Scientist: The target is a ferritin-like diiron domain-containing protein from an Elusimicrobiota bacterium.

Target sequence: MEKLLELLNLAFEMEYVDVFLYLKEAGMFKKKIVAGEKLAKIFEEFSQMELIHADRLAMKIIELGGKAHWTFRTLEPSSSLREVLKKHLESETKAYHLYSEIIKITEELDFNLILKGIREDEKEHIEKVTDILKKLK

Starting minibinder: MTKIEKLINKNYEEFKEQNKEFFSEGGADDKLMQLAFRYFSIRSYNRKGELTDEEAEELLKEQ

The predicted pose of the binder on its target:
């Protein structure tokens, strides 16, 4: 239980931080690059997905008797688009593996399926970020 | 406007100030940022028991 709550809180933090990072970056690159409006829409969609994930995790943390505490923090400074995408690829990959760890220790079937769905969403984000990185010149 | 709603608004203005470089040149969309910040704040107060489910739902409808 304590380990499960620890990992769920780590995932919750990763998700809610990304909500705001993707919105910041969508705004930053929207008018600064070729096809920036299309990129911004993709980042806004990622942000909405992370918000859904974060809320679902928080609900489960509370159900298990934990605290889903979020604290607002100063967002990290932005870099070039390439560097931003590489950082997101690293964080999305870390999140994918974190969900795999949580899945291994989650015994409740319904929540296990929810986690597998969230992990699949992270995999799709990884694939999209990778595709964008390959197309940068 | 309720006490908690006023606090959420104050906290959002502090968030903007701490991250002002992201808002200053038309970068971050203030509306989208505010909606996300407000959503998380309302849900957080609701989960802590400082807002009832009914109060939280009402505040969320105003978005």
């Amino acid at each position: 239980m304590e380990k499960l709550l620890e990992l769920l809180n780590l995932a919750f933090e990763m998700e809610y931080v990304d909500v705001f990072l993707y919105l910041k970056e969508a705004g930053m690159f929207k008018k600064k690059i070729v096809a920036g409006e299309k990129l911004a829409k993709i980042f806004e969609e990622f942000s909405q997905m992370e918000l859904i994930h974060a809320d679902r995790l928080a609900m489960k943390i509370i159900e298990l008797g934990g605290k889903a505490h979020w604290t607002f923090r100063t967002l990290e400074p932005s870099s070039s688009l390439r560097e931003v995408l590489k950082k997101h690829l690293e964080s999305e990959t870390k999140a994918y593996h974190l969900y795999s760890e949580i899945i291994k220790i989650t015994e409740e079937l319904d929540f296990n399926l929810i986690l597998k769905g969230i992990r699949e969403d992270e995999k799709e984000h990884i694939e999209k970020v990778t595709d964008i990185l390959k197309k940068l010149k | 406007m309720t006490k908690i709603e006023k606090l959420i608004n104050k906290n959002y203005e502090e968030f903007k100030e701490q991250n002002k470089e992201f808002f200053s040149e038309g970068g971050a969309d203030d509306k989208l940022m505010q909606l996300a910040f407000r959503y998380f704040s309302i849900r957080s107060y609701n989960r802590k028991g400082e807002l009832t489910d009914e109060e939280a739902e009402e505040l969320l409808k105003e978005q």

Colleague: Every structure and binding outcome here is predicted rather than measured.

Scientist: How should the binder mutant F37W, R43H, K48L rank against the starting design?

Colleague: Below it in predicted binding, so the start remains our incumbent, the best design so far. W37 keeps the target's F20 and F72 but trades W70 for Y16. H43 loses arginine's salt bridge to target D55, while position 48 had little contact to lose. The missing bridge is a plausible cause, though the replacements aren't separated.

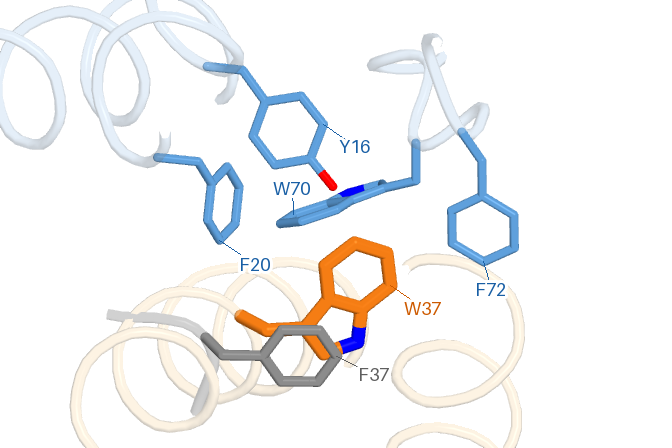
F37W beside target Y16, F20, W70 and F72, with the old side chain gray, the new one orange and target residues blue. Each close-up shows one of several predicted models, with close polar atoms joined by dashes; only those that persist from model to model count as bonds in the text.

Scientist: Is R43W alone an improvement over the incumbent?

Colleague: No, it's a predicted step backward. Tryptophan cannot supply the positive charge that R43 pairs with target D55. That probably matters, although the mutant's placement is too uncertain to describe new contacts.

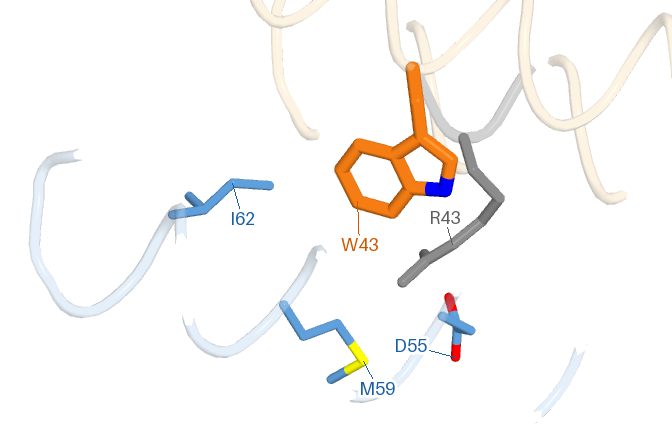
R43W with target D55, M59 and I62.

Scientist: Should F22Y with E25Q bind worse than the incumbent?

Colleague: Yes, it's predicted to be far worse, with no reliable bound arrangement. Binder F22 rests against target K24 and L75, while E25 only grazes target K32. Tyrosine's extra hydroxyl may fit poorly where the plain ring sits.

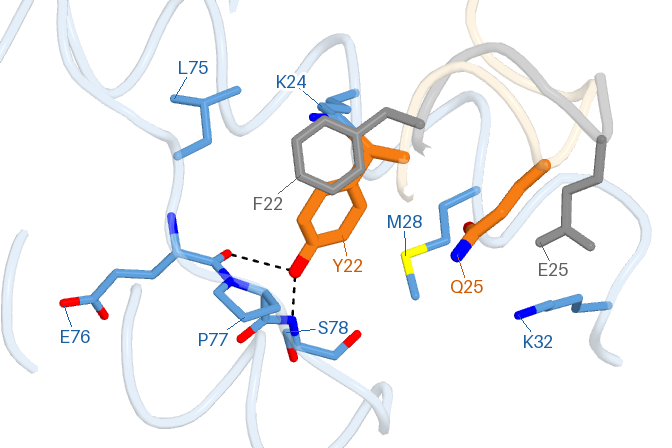
F22Y and E25Q near target K24, M28, K32, L75 and P77.

Scientist: Can I order N19L with G27D without worrying about losing binding?

Colleague: No, predicted binding drops sharply, and the docking becomes uncertain. Both are binder loop positions. N19 hydrogen-bonds to the backbone of target L75, which a leucine side chain cannot do. Replacing glycine may also restrict its loop, so either could be responsible.

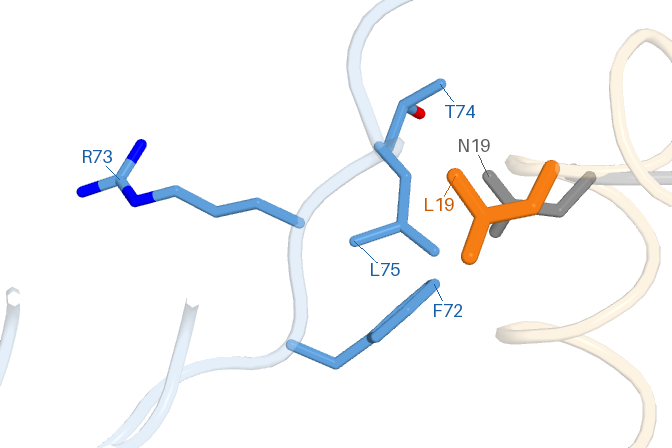
N19L laid onto the earlier pose, beside target F72, R73, T74 and L75.

Scientist: Where does G27K with L32V rank?

Colleague: Far below the incumbent in the predictions, with no dependable pose. Binder L32, on helix 3, lies against target L23 and E44, and the shorter valine may not reach them. This mutant also removes binder G27, which makes little contact but may help the loop turn.

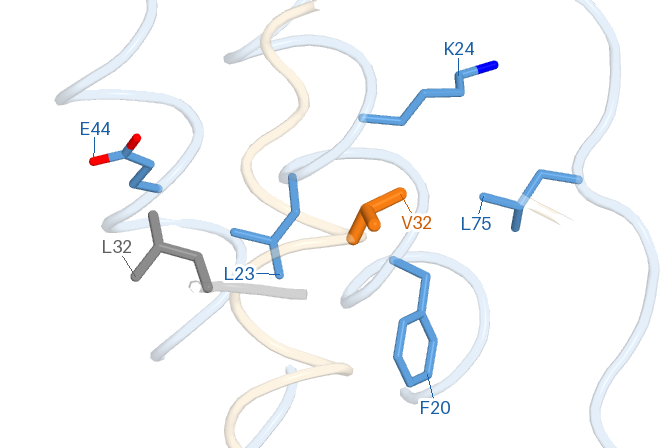
L32V laid onto the earlier pose, near target F20, L23, K24 and E44.

Scientist: Is E25Q with A28E an improvement?

Colleague: Yes, a predicted improvement, and both replacements carry forward. These two loop positions previously just brushed the target. Now Q25 lies against target M28 and P77, while E28 forms a salt bridge with target K31 and a backbone hydrogen bond with target G27. A better-anchored loop likely explains the gain. Since E25Q is acceptable here, F22Y looks the likelier problem in the earlier pair.

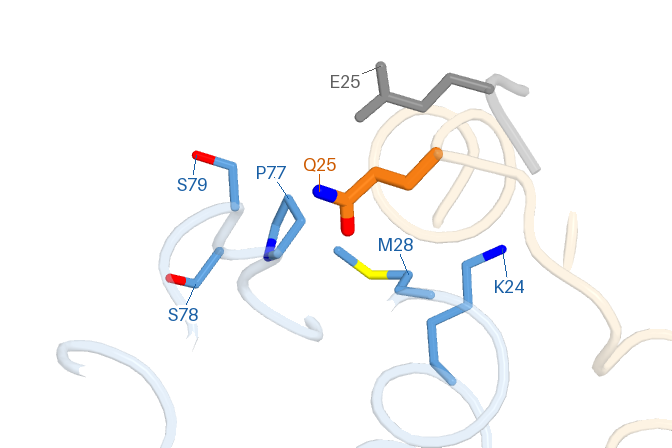
E25Q with the old binder laid onto the new pose, near target K24, M28, P77 and S78.

Scientist: Should F22L, Q25V, R47M bind worse than this new incumbent?

Colleague: Yes, far worse by prediction, and its new contacts can't be trusted. In the incumbent, F22 meets target L21, K24 and L75, Q25 meets target M28 and P77, and R47 on helix 3 pairs with target D55. Removing a ring, an amide and a charge together may loosen several anchors.

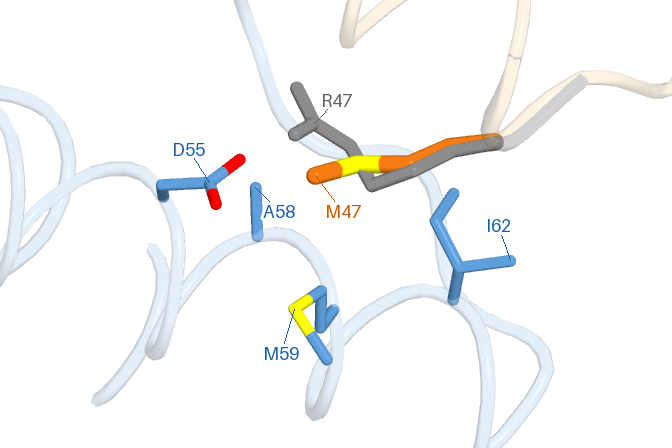
R47M laid onto the earlier pose, with target D55, A58, M59 and I62.

Scientist: Can I order D29S with M33H and expect to keep binding?

Colleague: No, expect a large drop, with no clear docking. Binder D29 forms a salt bridge with target K24, and M33 nestles against target F20, L23 and K24. Serine removes the charge, and polar, rigid histidine may suit that greasy patch less than flexible methionine does.

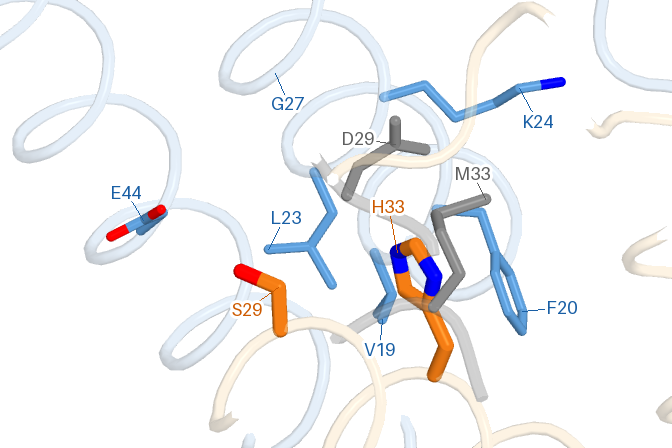
M33H and D29S near target F20, L23 and K24.

Scientist: How does N19A, E21G, F22L rank against the incumbent?

Colleague: Far below it, as computed, and without a settled pose. Alanine removes the amide with which binder N19 can bond to target L75's backbone. In helix 2, glycine removes the side chain touching target P77, and leucine replaces the ring against target L21, K24 and L75. Glycine might also destabilize that helix.

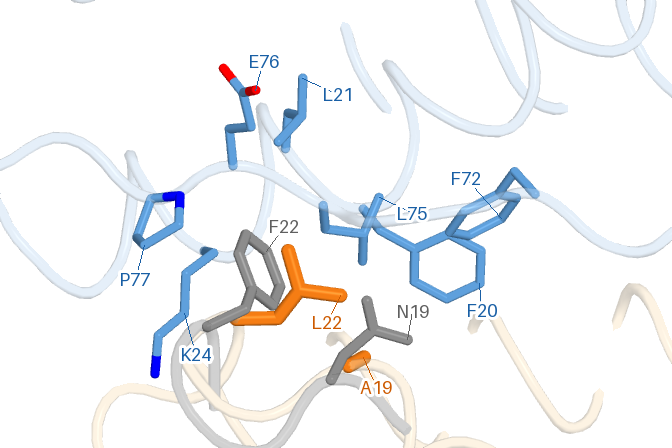
F22L and N19A laid onto the earlier pose, near target L21, K24, L75 and P77.

Scientist: Does G26E, Y39F, F40L improve on the incumbent?

Colleague: Yes, predicted binding improves, and all three are kept. On helix 3, F39 retains target L51 and adds contact with D55. L40 touches only target L51 and W70, whereas F40 also reached Y16, V19, F20 and A54. In the binder's loop, position 26 loses its backbone hydrogen bond to target K24, as does nearby F23, while Q25 gains one. These contacts don't readily explain the gain.

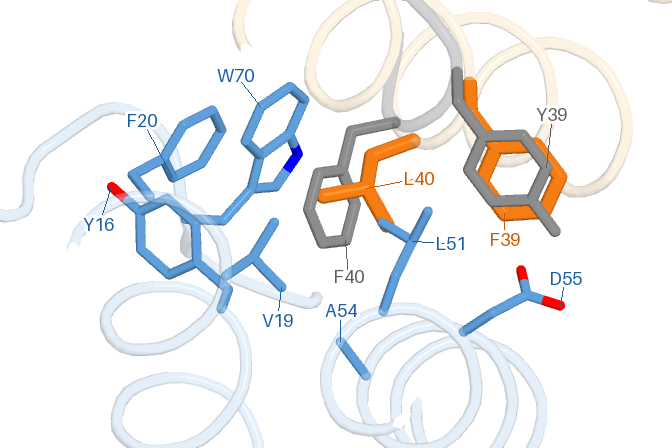
F40L and Y39F among target Y16, F20, L51, D55 and W70.

Scientist: Should I expect F22V with F37L to bind worse than that design?

Colleague: Yes, much worse, and the prediction can't place it reliably. Binder F22 covers target F20, L21, K24 and L75, while F37 meets target F20 and W70. Smaller aliphatic side chains probably leave this aromatic cluster underfilled.

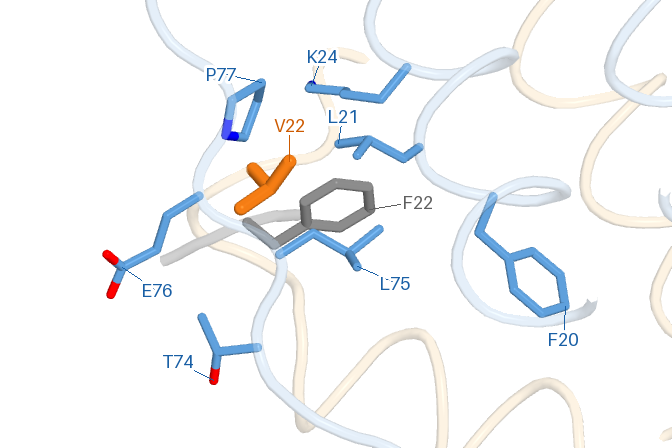
F22V with target F20, L21, K24 and L75.

Scientist: Can I order F23Q without risking binding?

Colleague: No, predicted binding falls steeply, leaving the pose unresolved. Binder F23 only skims target K24, so direct contacts don't account for this. Its ring may support helix 2 within the binder, a job polar glutamine would do poorly.

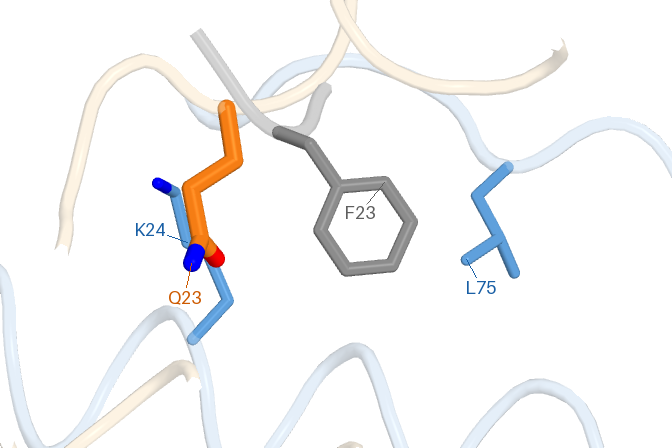
F23Q laid onto the earlier pose, beside target K24 and L75.

Scientist: Where should Q25E with R47F rank?

Colleague: Below the incumbent in modelled binding. Q25 touches target P77 and hydrogen-bonds with K24 and S78, whereas E25 holds no lasting contact. F47 lies against target A58, M59 and I62 but gives up the salt bridge to D55. Both positions lose polar interactions, and either loss could matter.

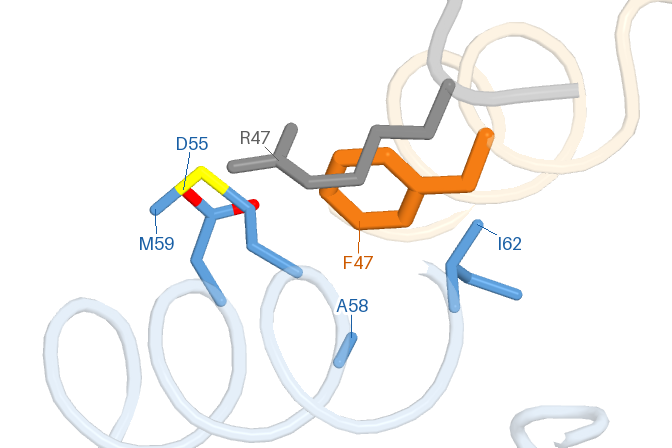
R47F with target D55, A58, M59 and I62.

Scientist: Is L32Q with F39Q an improvement?

Colleague: No, the predictions make it a step backward. Q32 keeps target L23 and E44 and even adds a hydrogen bond to E44. Q39 keeps target L51 but loses D55. The new bond may not repay the cost of putting polar amides against two target leucines.

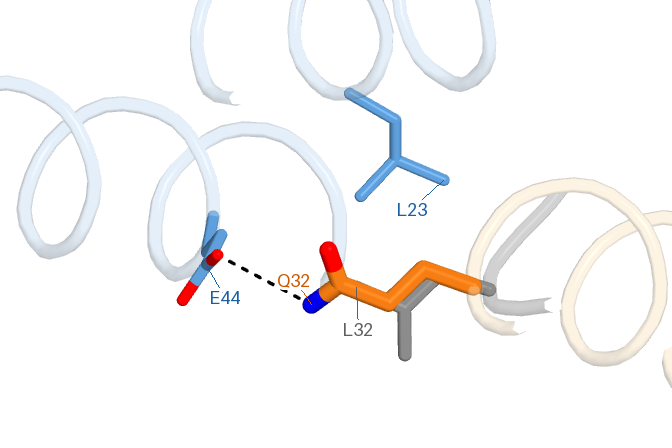
L32Q beside target L23 and E44.

Scientist: Should G27M with R43K bind worse than the incumbent?

Colleague: Yes, far worse in the predictions. M27 leans on target K24, which glycine hardly reached, but binder Q25 loses its backbone hydrogen bond to that lysine. K43 still touches target D55, without arginine's salt bridge. Positive charge alone may not suffice at 43, though a disturbed loop could equally explain the drop.

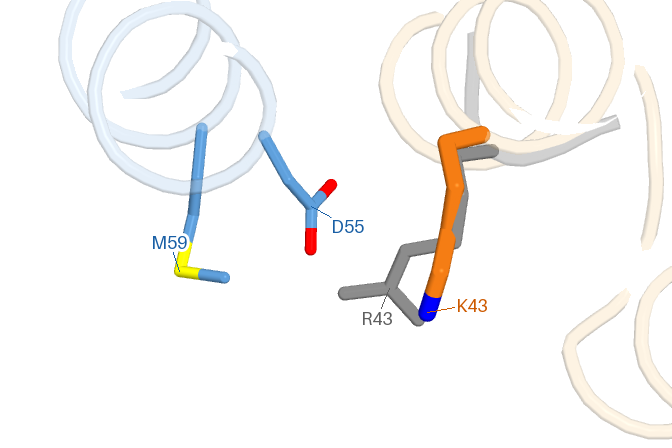
R43K beside target D55 and M59.

Scientist: Can I order R47Y without worrying about losing binding?

Colleague: Yes, binding is expected to improve, and this becomes the incumbent. Tyrosine exchanges the salt bridge to target D55 for a hydrogen bond, keeps M59 and I62, and adds packing against D55 and A58. Its ring seems to suit the nonpolar patch while its hydroxyl satisfies the aspartate. Phenylalanine lacks that hydroxyl, although the earlier R47F mutant also carries Q25E, which clouds the comparison.

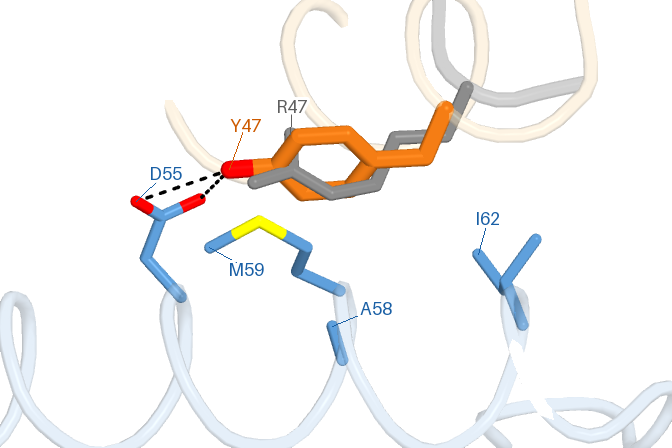
R47Y with target D55, A58, M59 and I62.

Scientist: How does E28Y, L32N, F39L rank against it?

Colleague: Below it, by prediction. Y28 gives up the salt bridge to target K31 and rests on K24 instead. N32 still meets target L23, but with a polar side chain, and L39 keeps target L51 while losing D55. Poorer packing along helix 3 is one possible cause.

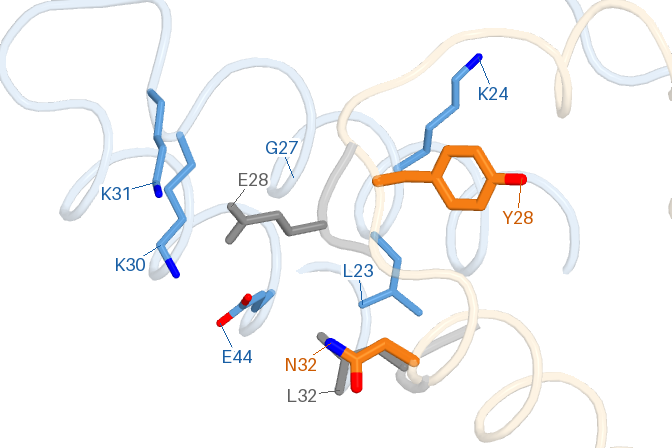
E28Y and L32N near target L23, K24, K31 and E44.

Scientist: Is E28V with S44I an improvement over the incumbent?

Colleague: Yes, a computed improvement, and both are kept. On helix 3, S44 touched only target W70, whereas I44 also reaches A58 and I62, plausibly filling a hydrophobic gap. V28 trades the bridge to target K31 for contact with K24, so that bridge appears dispensable. Binder E26 gains a salt bridge to target K32, while binder D29 loses its own to K24. Neither replacement can take sole credit.

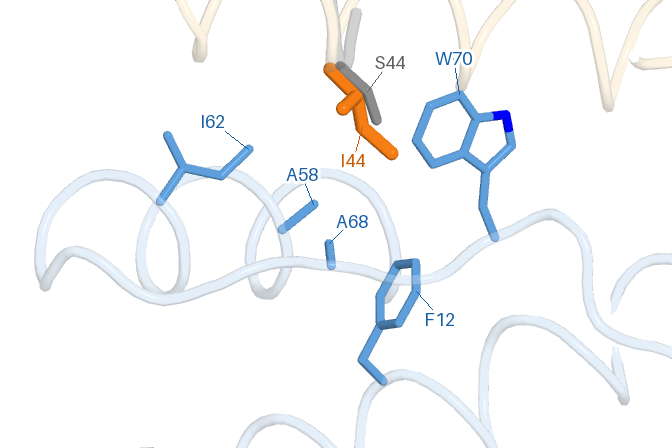
S44I among target F12, A58, I62, A68 and W70.

Scientist: Which design is best overall?

Colleague: That last mutant, which carries E25Q, G26E, A28V, Y39F, F40L, S44I and R47Y relative to the start. Its predicted binding is far better than the start's, and its interface is modelled with confidence.

Final sequence: MTKIEKLINKNYEEFKEQNKEFFSQEGVDDKLMQLAFRFLSIRIYNYKGELTDEEAEELLKEQ

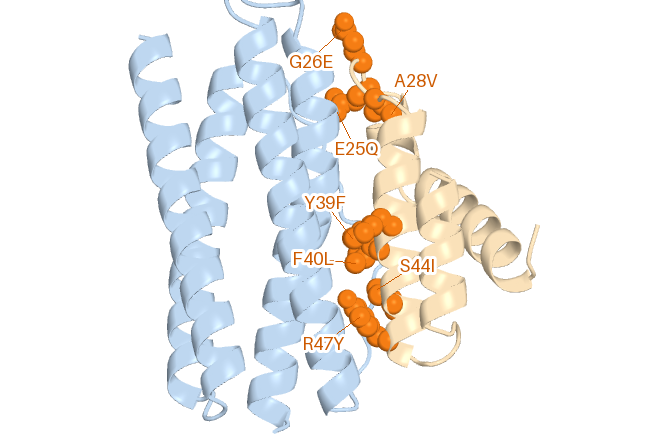
The final complex, with the target pale blue, the binder pale orange and side chains that differ from the start as orange spheres.

Scientist: So what does this target want from a binder?

Colleague: The predictions favor a largely hydrophobic face with well-placed polar partners. Binder F15, F22, M33 and F37 gather around target F20. Along helix 3, nonpolar F39, L40 and I44 cover target L51, A54, A58, I62 and W70, though each arrives alongside other replacements. Target D55 is best served by arginine at 43 and tyrosine at 47, both backed by single replacements. In the binder's loops, the amides N19 and Q25 suit the target's backbone around L75 and S78.

They disfavor replacing R43 or F23, even though F23 scarcely meets the target. Mutants that alter binder N19, F22 or G27, or put polar side chains in place of L32, M33 or F39, also fare worse, but those warnings rest on combined replacements.